The target was the POTRA domain of the cell division protein DivIB from Bacillus selenitireducens: STVGHVDVYGTDMVDEKWVVESSGLTDGVSMWSYPFHEAVEELMEHPVIVSVEAERNWPRSITLYVDEY

The starting binder was a nanobody, numbered sequentially rather than by an antibody scheme: QVQLQESGGGLVQAGGSLRLSCTTSGFTSSNDALSWFRQAPGEEREFVGEILWGSGETRYADSVKGRFTISRDNAKNTFYLQMNSLKTEDTAVYYCAREPSVLRVSRNNPAPDPWGQGTQVTVSS

Backbone model:
């Protein structure tokens, strides 16, 4: 399966669009083989972000929980 | 933390077969995906195939379809890569990886490196 939907929670100062784009979790990316480690590392580069939790919700959904300062 | 250990690599003639093992320590969720990757010298790490732990559903890269098979033994916390009809192009270091259904990181608690040492597979002509 490919990613059909990305949910983002916890953003206030950070642009939600930036979160989805920087994570690399766009339509067409495989739910199976995409490494969450790369997605999370890219998001943690933003100085306002304290922590990130990524969750795979089968069959086609990914949820990102972002904590800001 | 789950650790993965690859074993079973070696030297084999083209056309031959080899089975790699990846043993997990710790908890593996039914929603986790377990995968094999490979890396030849001077090249980027390449996806080989994966298995969804709970269902047993598998996927493979086009370059290995029909030749490689992934299976699991839940009782031993081990999954396997059966490699048949090996070609010299299959020569690489093979890595297993666990892709958890949930990953949490913070600045004080970064994600661990998902890659181990790997196991060398060398296919001679």
């Amino acid at each position: 399966s490919t990613v059909g939907h990305v949910d983002v929670y916890g953003t206030d100062m950070v642009d939600e669009k930036w979160v989805v784009e920087s994570s690399g979790l766009t339509d067409g990316v495989s739910m199976w083989s995409y490494p969450f480690h790369e997605a999370v590392e890219e998001l943690m580069e933003h100085p306002v972000i304290v922590s990130v939790e990524a969750e795979r919700n089968w069959p086609r959904s990914i949820t990102l929980y972002v904590d800001e300062y | 933390q789950v650790q993965l250990q690859e074993s079973g690599g070696g030297l084999v003639q083209a056309g031959g077969s080899l089975r790699l093992s990846c043993t997990t320590s710790g908890f593996t969720s039914s929603n986790d995906a377990l995968s094999w990757f490979r890396q030849a010298p001077g090249e980027e790490r390449e996806f080989v195939g994966e298995i969804l732990w709970g269902s047993g559903e598998t996927r493979y890269a086009d370059s290995v379809k029909g030749r490689f098979t992934i299976s699991r033994d839940n009782a031993k916390n081990t999954f396997y890569l059966q490699m048949n009809s090996l070609k010299t192009e299959d020569t690489a270091v093979y890595y297993c990886a666990r892709e958890p259904s949930v990953l949490r990181v913070s600045r004080n608690n970064p994600a661990p490196d998902p890659w181990g040492q790997g196991t060398q597979v060398t296919v001679s002509s």

The nanobody's CDR3 loop ran along target strand residues V50 to R56 and reached a helix bearing F36, H37, V40 and M44. CDR1 and CDR2 met the target's loop residues W32, S33 and W58. All structures and changes in binding described here were predicted, not measured.

Round 1 replaced S with G at binder position 101, where serine made a backbone hydrogen bond with target R56. The modelled complex appeared about as stable as the starting one, which remained the working design. Glycine kept the bond, which needs no side chain.

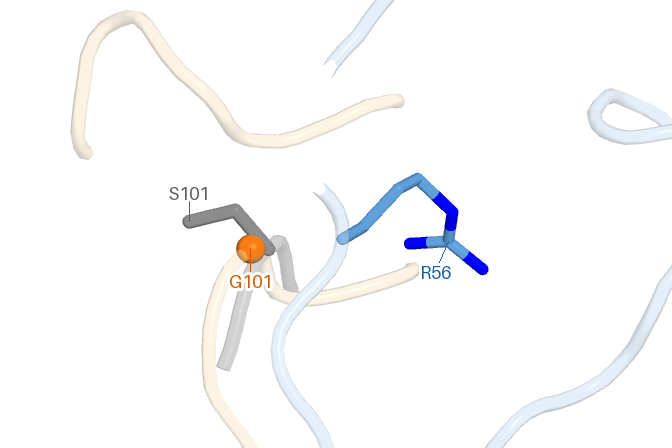
S to G at position 101 beside target R56, with the old side chain gray, the new orange and the target blue. Dashes in these pictures mark polar contacts in a single prediction; some don't hold up in repeat predictions, and the text doesn't count them.

Round 2 combined S to L at position 101, beside target R56, with R to Y at position 104, whose arginine formed a salt bridge with target E53. The variant was predicted to bind about as strongly as the working design and was set aside. L101 lay against target R56, and Y104 against target S51 and E53, perhaps offsetting the lost charge pair.

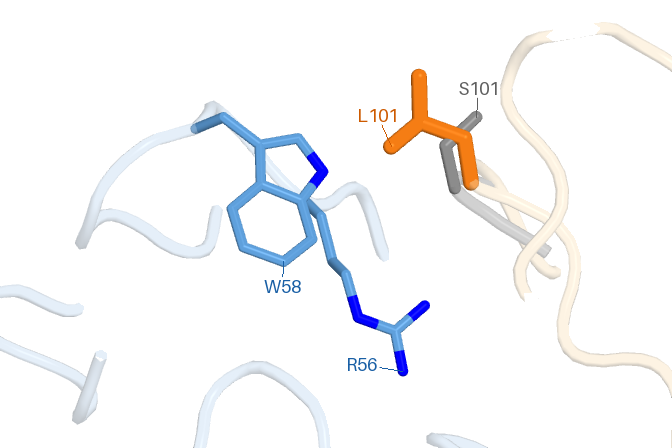
S to L at position 101, with target R56 and W58.

Round 3 tried E to F at position 50 and V to N at position 105. The glutamate had touched target W32 and hydrogen-bonded to the S33 backbone; the valine had rested on target V40 and M44. In the model, the binder held the target far less firmly, and no reliable pose emerged. Losing a hydrogen bond or putting an amide on a hydrophobic patch could each have been responsible.

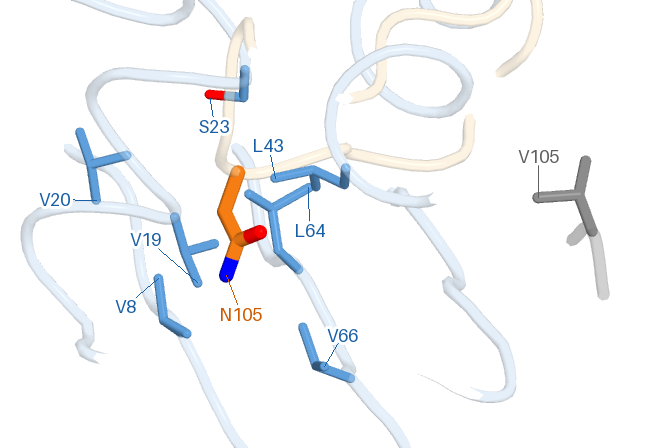
V to N at position 105, overlaid on the earlier pose, with target residues including V19, L43 and L64.

Round 4 replaced P with F at position 100, whose backbone bonded to target R56. The model suggested essentially no effect on recognition, so proline stayed. The phenyl ring found no new partner, and binder L52 lost contact with target W58.

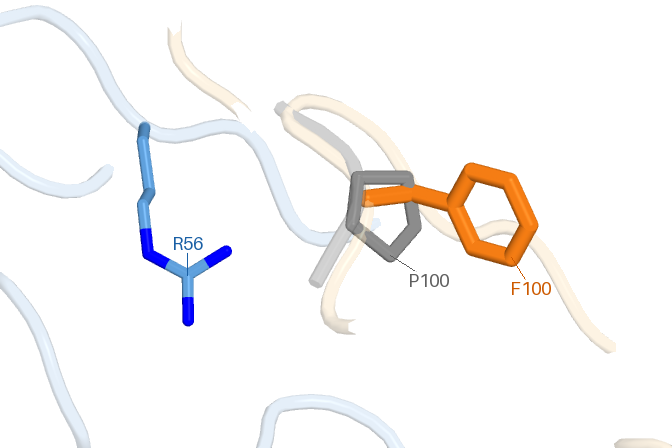
P to F at position 100, with target R56.

Round 5 combined A to V at position 33, P to F at position 100 and V to Y at position 102. The alanine had only grazed target W32, the proline's backbone had bonded to target R56, and the valine had touched target E53 and E55. Binding was predicted to improve, and this became the working design. V33 reached target W32 and W58, F100 kept the backbone bond, and Y102 added a hydrogen bond to target E53. Fuller packing and the new bond were plausible contributors, though neither was tested alone.

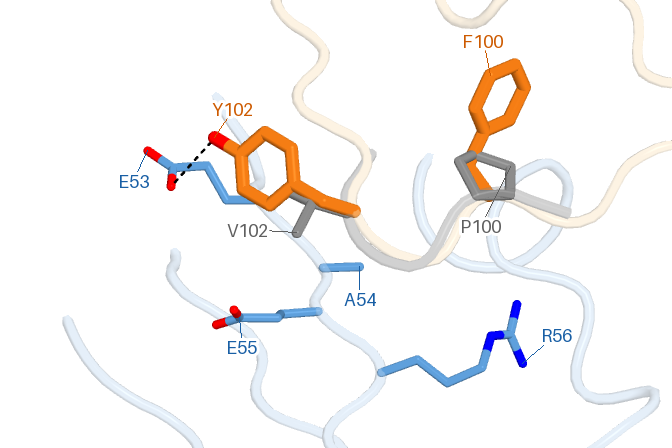
V to Y at position 102 and P to F at position 100, along target E53 to R56.

Round 6 made three replacements: N to I at position 31, R to L at position 59 and Y to F at position 102. The old residues had contacted target W58, W32 and E53, respectively. The computed outcome, relative to the working design, was a large loss. No dependable structure showed why, although every replacement removed a polar group, including the hydroxyl that could bond to target E53.

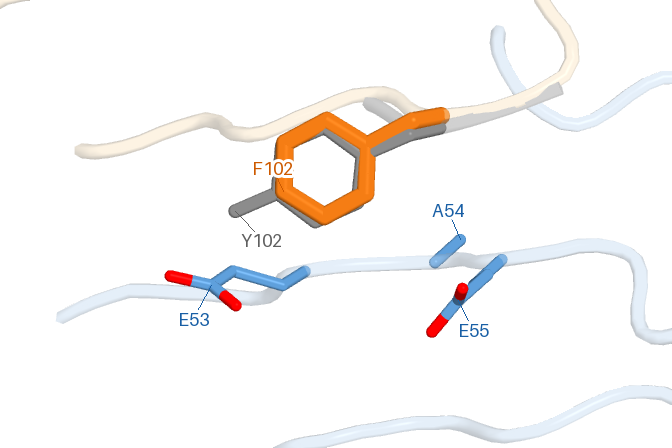
Y to F at position 102, with target E53, A54 and E55.

Round 7 paired A to G at position 111 with P to T at position 112, both of which had contacted target H37. The modelled complex appeared far less stable than the working design's. Its geometry was uncertain, but adding glycine while removing proline may have loosened the loop facing the helix.

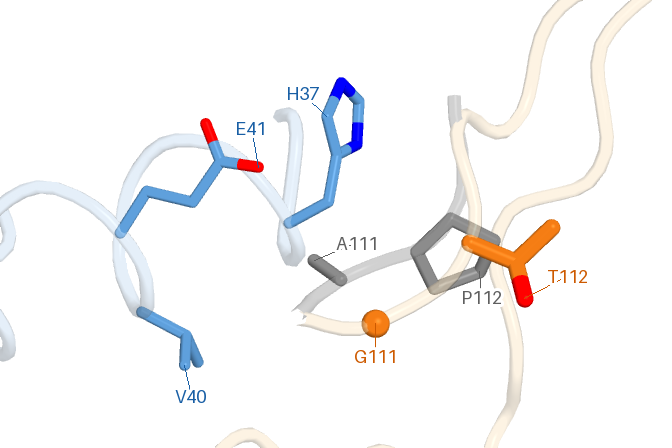
A to G at position 111 and P to T at position 112, with target H37, V40 and E41.

Round 8 returned to S to G at position 101, still backbone-bonded to target R56. The variant was predicted to bind more strongly and became the working design. The bond persisted and binder L103 regained a contact with target H37 lost in round 5, while binder R104 gave up its salt bridge. With F100 and Y102 now on either side, glycine's flexibility may have helped the loop settle. A replacement's effect can depend on its neighbours.

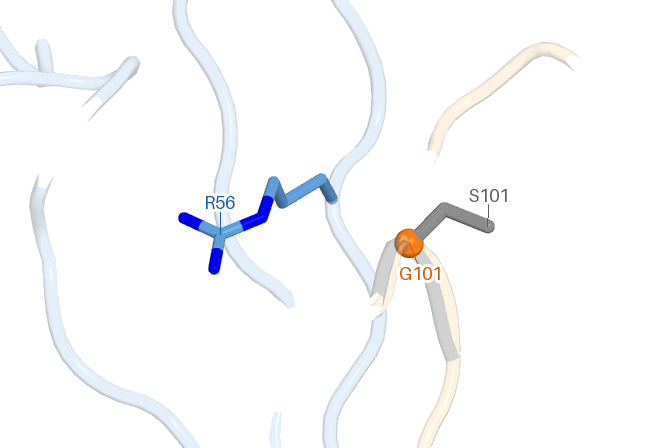
S to G at position 101, with target R56.

Round 9 joined E to F at position 50, which touched target W32, with L to K at position 103, which lay against target F36 and H37. The modelled binder held the target far less firmly and could not be placed with confidence. A charge beside target F36 may have been costly, as may the bulky F50 shared with round 3.

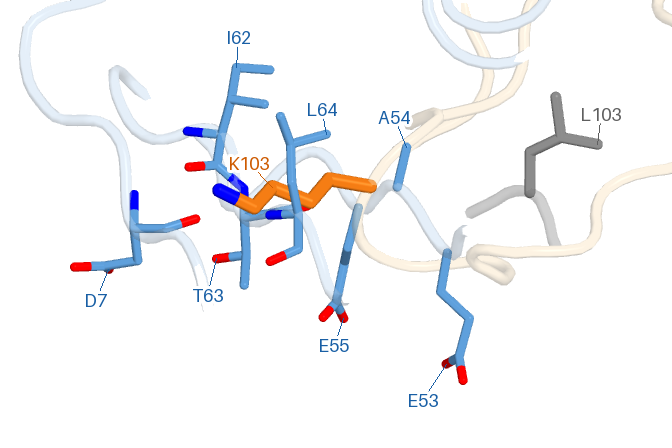
L to K at position 103, overlaid on the earlier pose, with target residues including E53, A54 and E55.

Round 10 replaced R with W at position 59, where arginine hydrogen-bonded to target S30 and leaned on target W32. The model suggested that this greatly hindered recognition. Tryptophan lost the bond and scarcely reached target W32, while binder N31, E99 and V105 also lost interactions. A rigid ring probably could not follow the path of arginine's flexible chain.

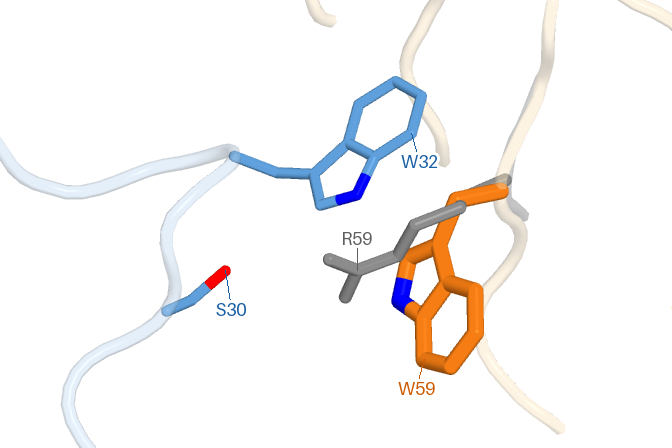
R to W at position 59, with target S30 and W32.

Round 11 changed G to A at position 101, the backbone partner of target R56. Binding was predicted to be compromised. The backbone bond survived and binder R104 recovered its salt bridge, so the contacts did not explain the loss. This version of the loop may have preferred a shape most accessible to glycine.

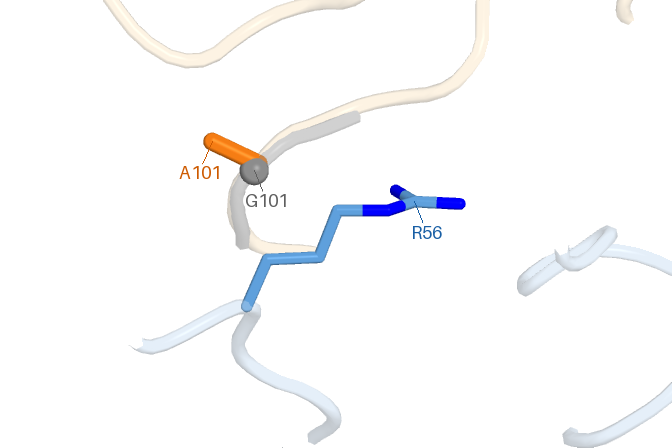
G to A at position 101, with target R56.

Round 12 combined I to K at position 51, L to Y at position 52 and R to V at position 107. The isoleucine had brushed target W32, the leucine had touched target W32 and W58, and the arginine had met target M44 and bonded to the I49 backbone. The computed result was a large loss, with no trustworthy pose. Crowding at the tryptophans or removal of arginine's hydrogen bond might have contributed.

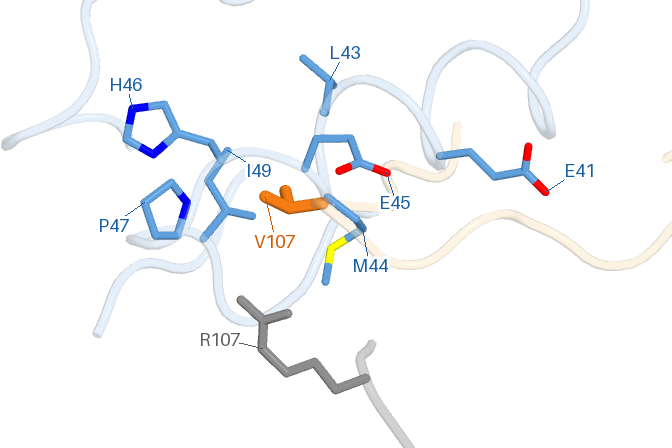
R to V at position 107, overlaid on the earlier pose, with target residues including M44, H46 and I49.

Round 13 tried E to V at position 57, which touched target W32, and F to Y at position 100, backbone-bonded to target R56. The modelled complex appeared about as stable as the working design's, and neither replacement was kept. Both contacts persisted, suggesting that neither required a particular side chain.

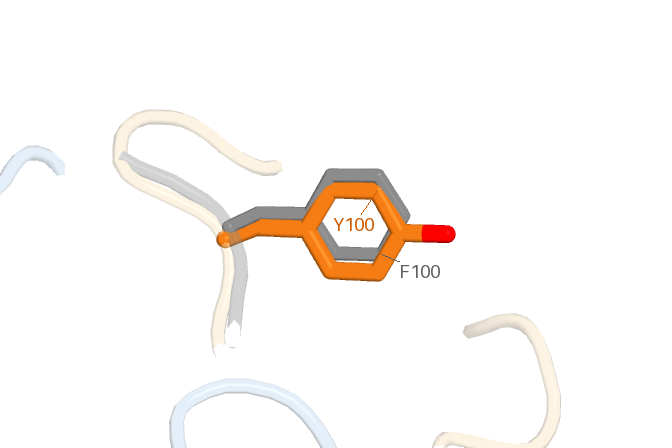
F to Y at position 100, with no target residue near enough to draw.

Round 14 paired L to A at position 52 with L to K at position 103. The first leucine had touched target W32 and W58, the second target F36 and H37. The variant was predicted to bind less strongly than the working design. A52 still reached both tryptophans, but K103 kept only its backbone bond to target A54. Lost packing on the helix was a likely cause, though the smaller alanine may have shared the blame.

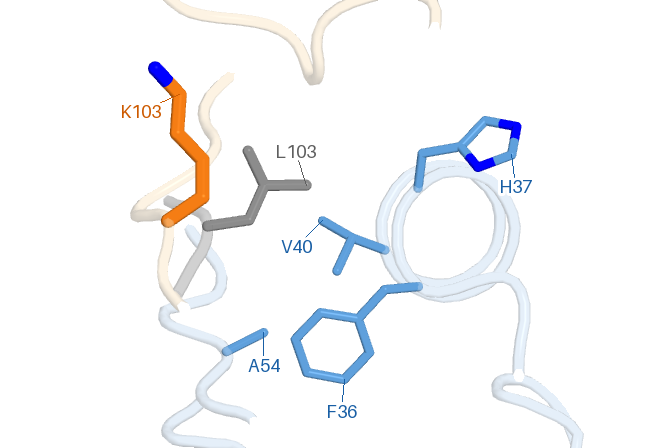
L to K at position 103, with target F36, H37, V40 and A54.

Round 15 replaced A with N at position 111, which rested on target H37. In the model, the binder held the target less firmly. Asparagine added hydrogen bonds to target H37 and touched target E41, yet binder L103 and V105 lost their contacts with target H37 and M44, respectively. The new polar bonds seemed to come at the expense of neighbouring packing.

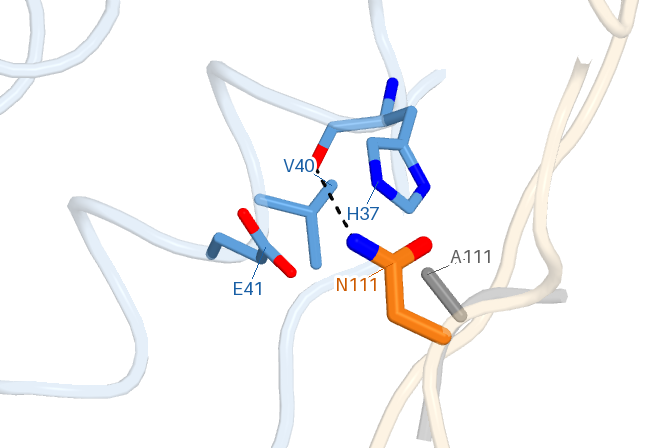
A to N at position 111, with target H37, V40 and E41.

Round 16 combined E to Q at position 99 with S to D at position 106. The glutamate had touched target P35, bonded to the F36 backbone and formed a salt bridge with R56; the serine had touched target S51. Binding was expected to improve, and both replacements entered the working design. Q99 now lay against target S33, while D106 stayed on target S51. These contacts offered no clear explanation, and neither replacement could be credited alone.

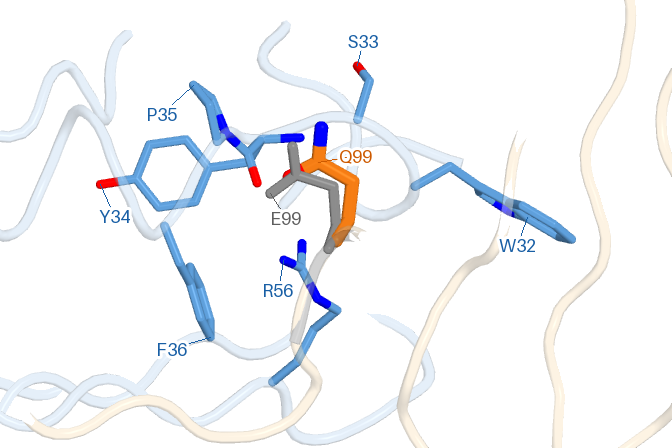
E to Q at position 99, with target residues including S33, P35, F36 and R56.

That design was the best overall, predicted to bind far better than the start, and carried V33, Q99, F100, G101, Y102 and D106: QVQLQESGGGLVQAGGSLRLSCTTSGFTSSNDVLSWFRQAPGEEREFVGEILWGSGETRYADSVKGRFTISRDNAKNTFYLQMNSLKTEDTAVYYCARQFGYLRVDRNNPAPDPWGQGTQVTVSS

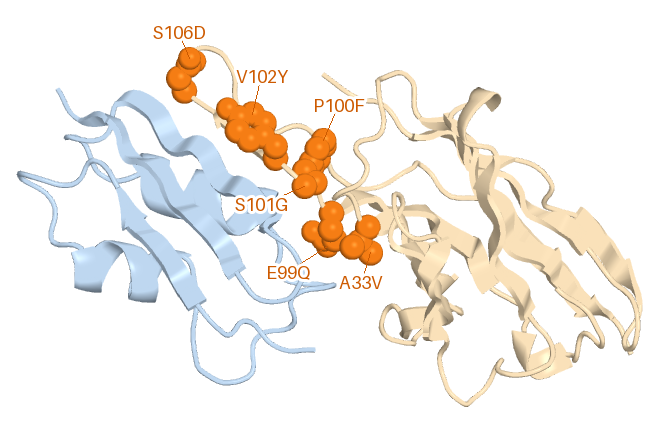
The final complex, with the target pale blue, the binder pale orange and the changed side chains as orange spheres.

The predictions favored a binder whose CDR3 backbone paired with the target strand at V52, A54 and R56, with hydrophobic L103 and V105 and a small A111 facing the target helix. They favored aliphatic side chains at binder positions 33 and 52 against the target's tryptophans, a tyrosine at 102 able to bond to target E53, and glycine at 101 once its neighbours were aromatic. Arginine was best retained at 59 and perhaps at 107, while Q99 and D106 were favored as a pair. Several of these preferences rested on combined replacements and so remained tentative.

Binder positions 57 and 100 appeared tolerant, and the salt bridges from 99 and 104 dispensable. The predictions argued against tryptophan at 59, asparagine at 111 and, less directly, phenylalanine at 50, polar side chains at 103 or 105, and a looser backbone at 111 and 112.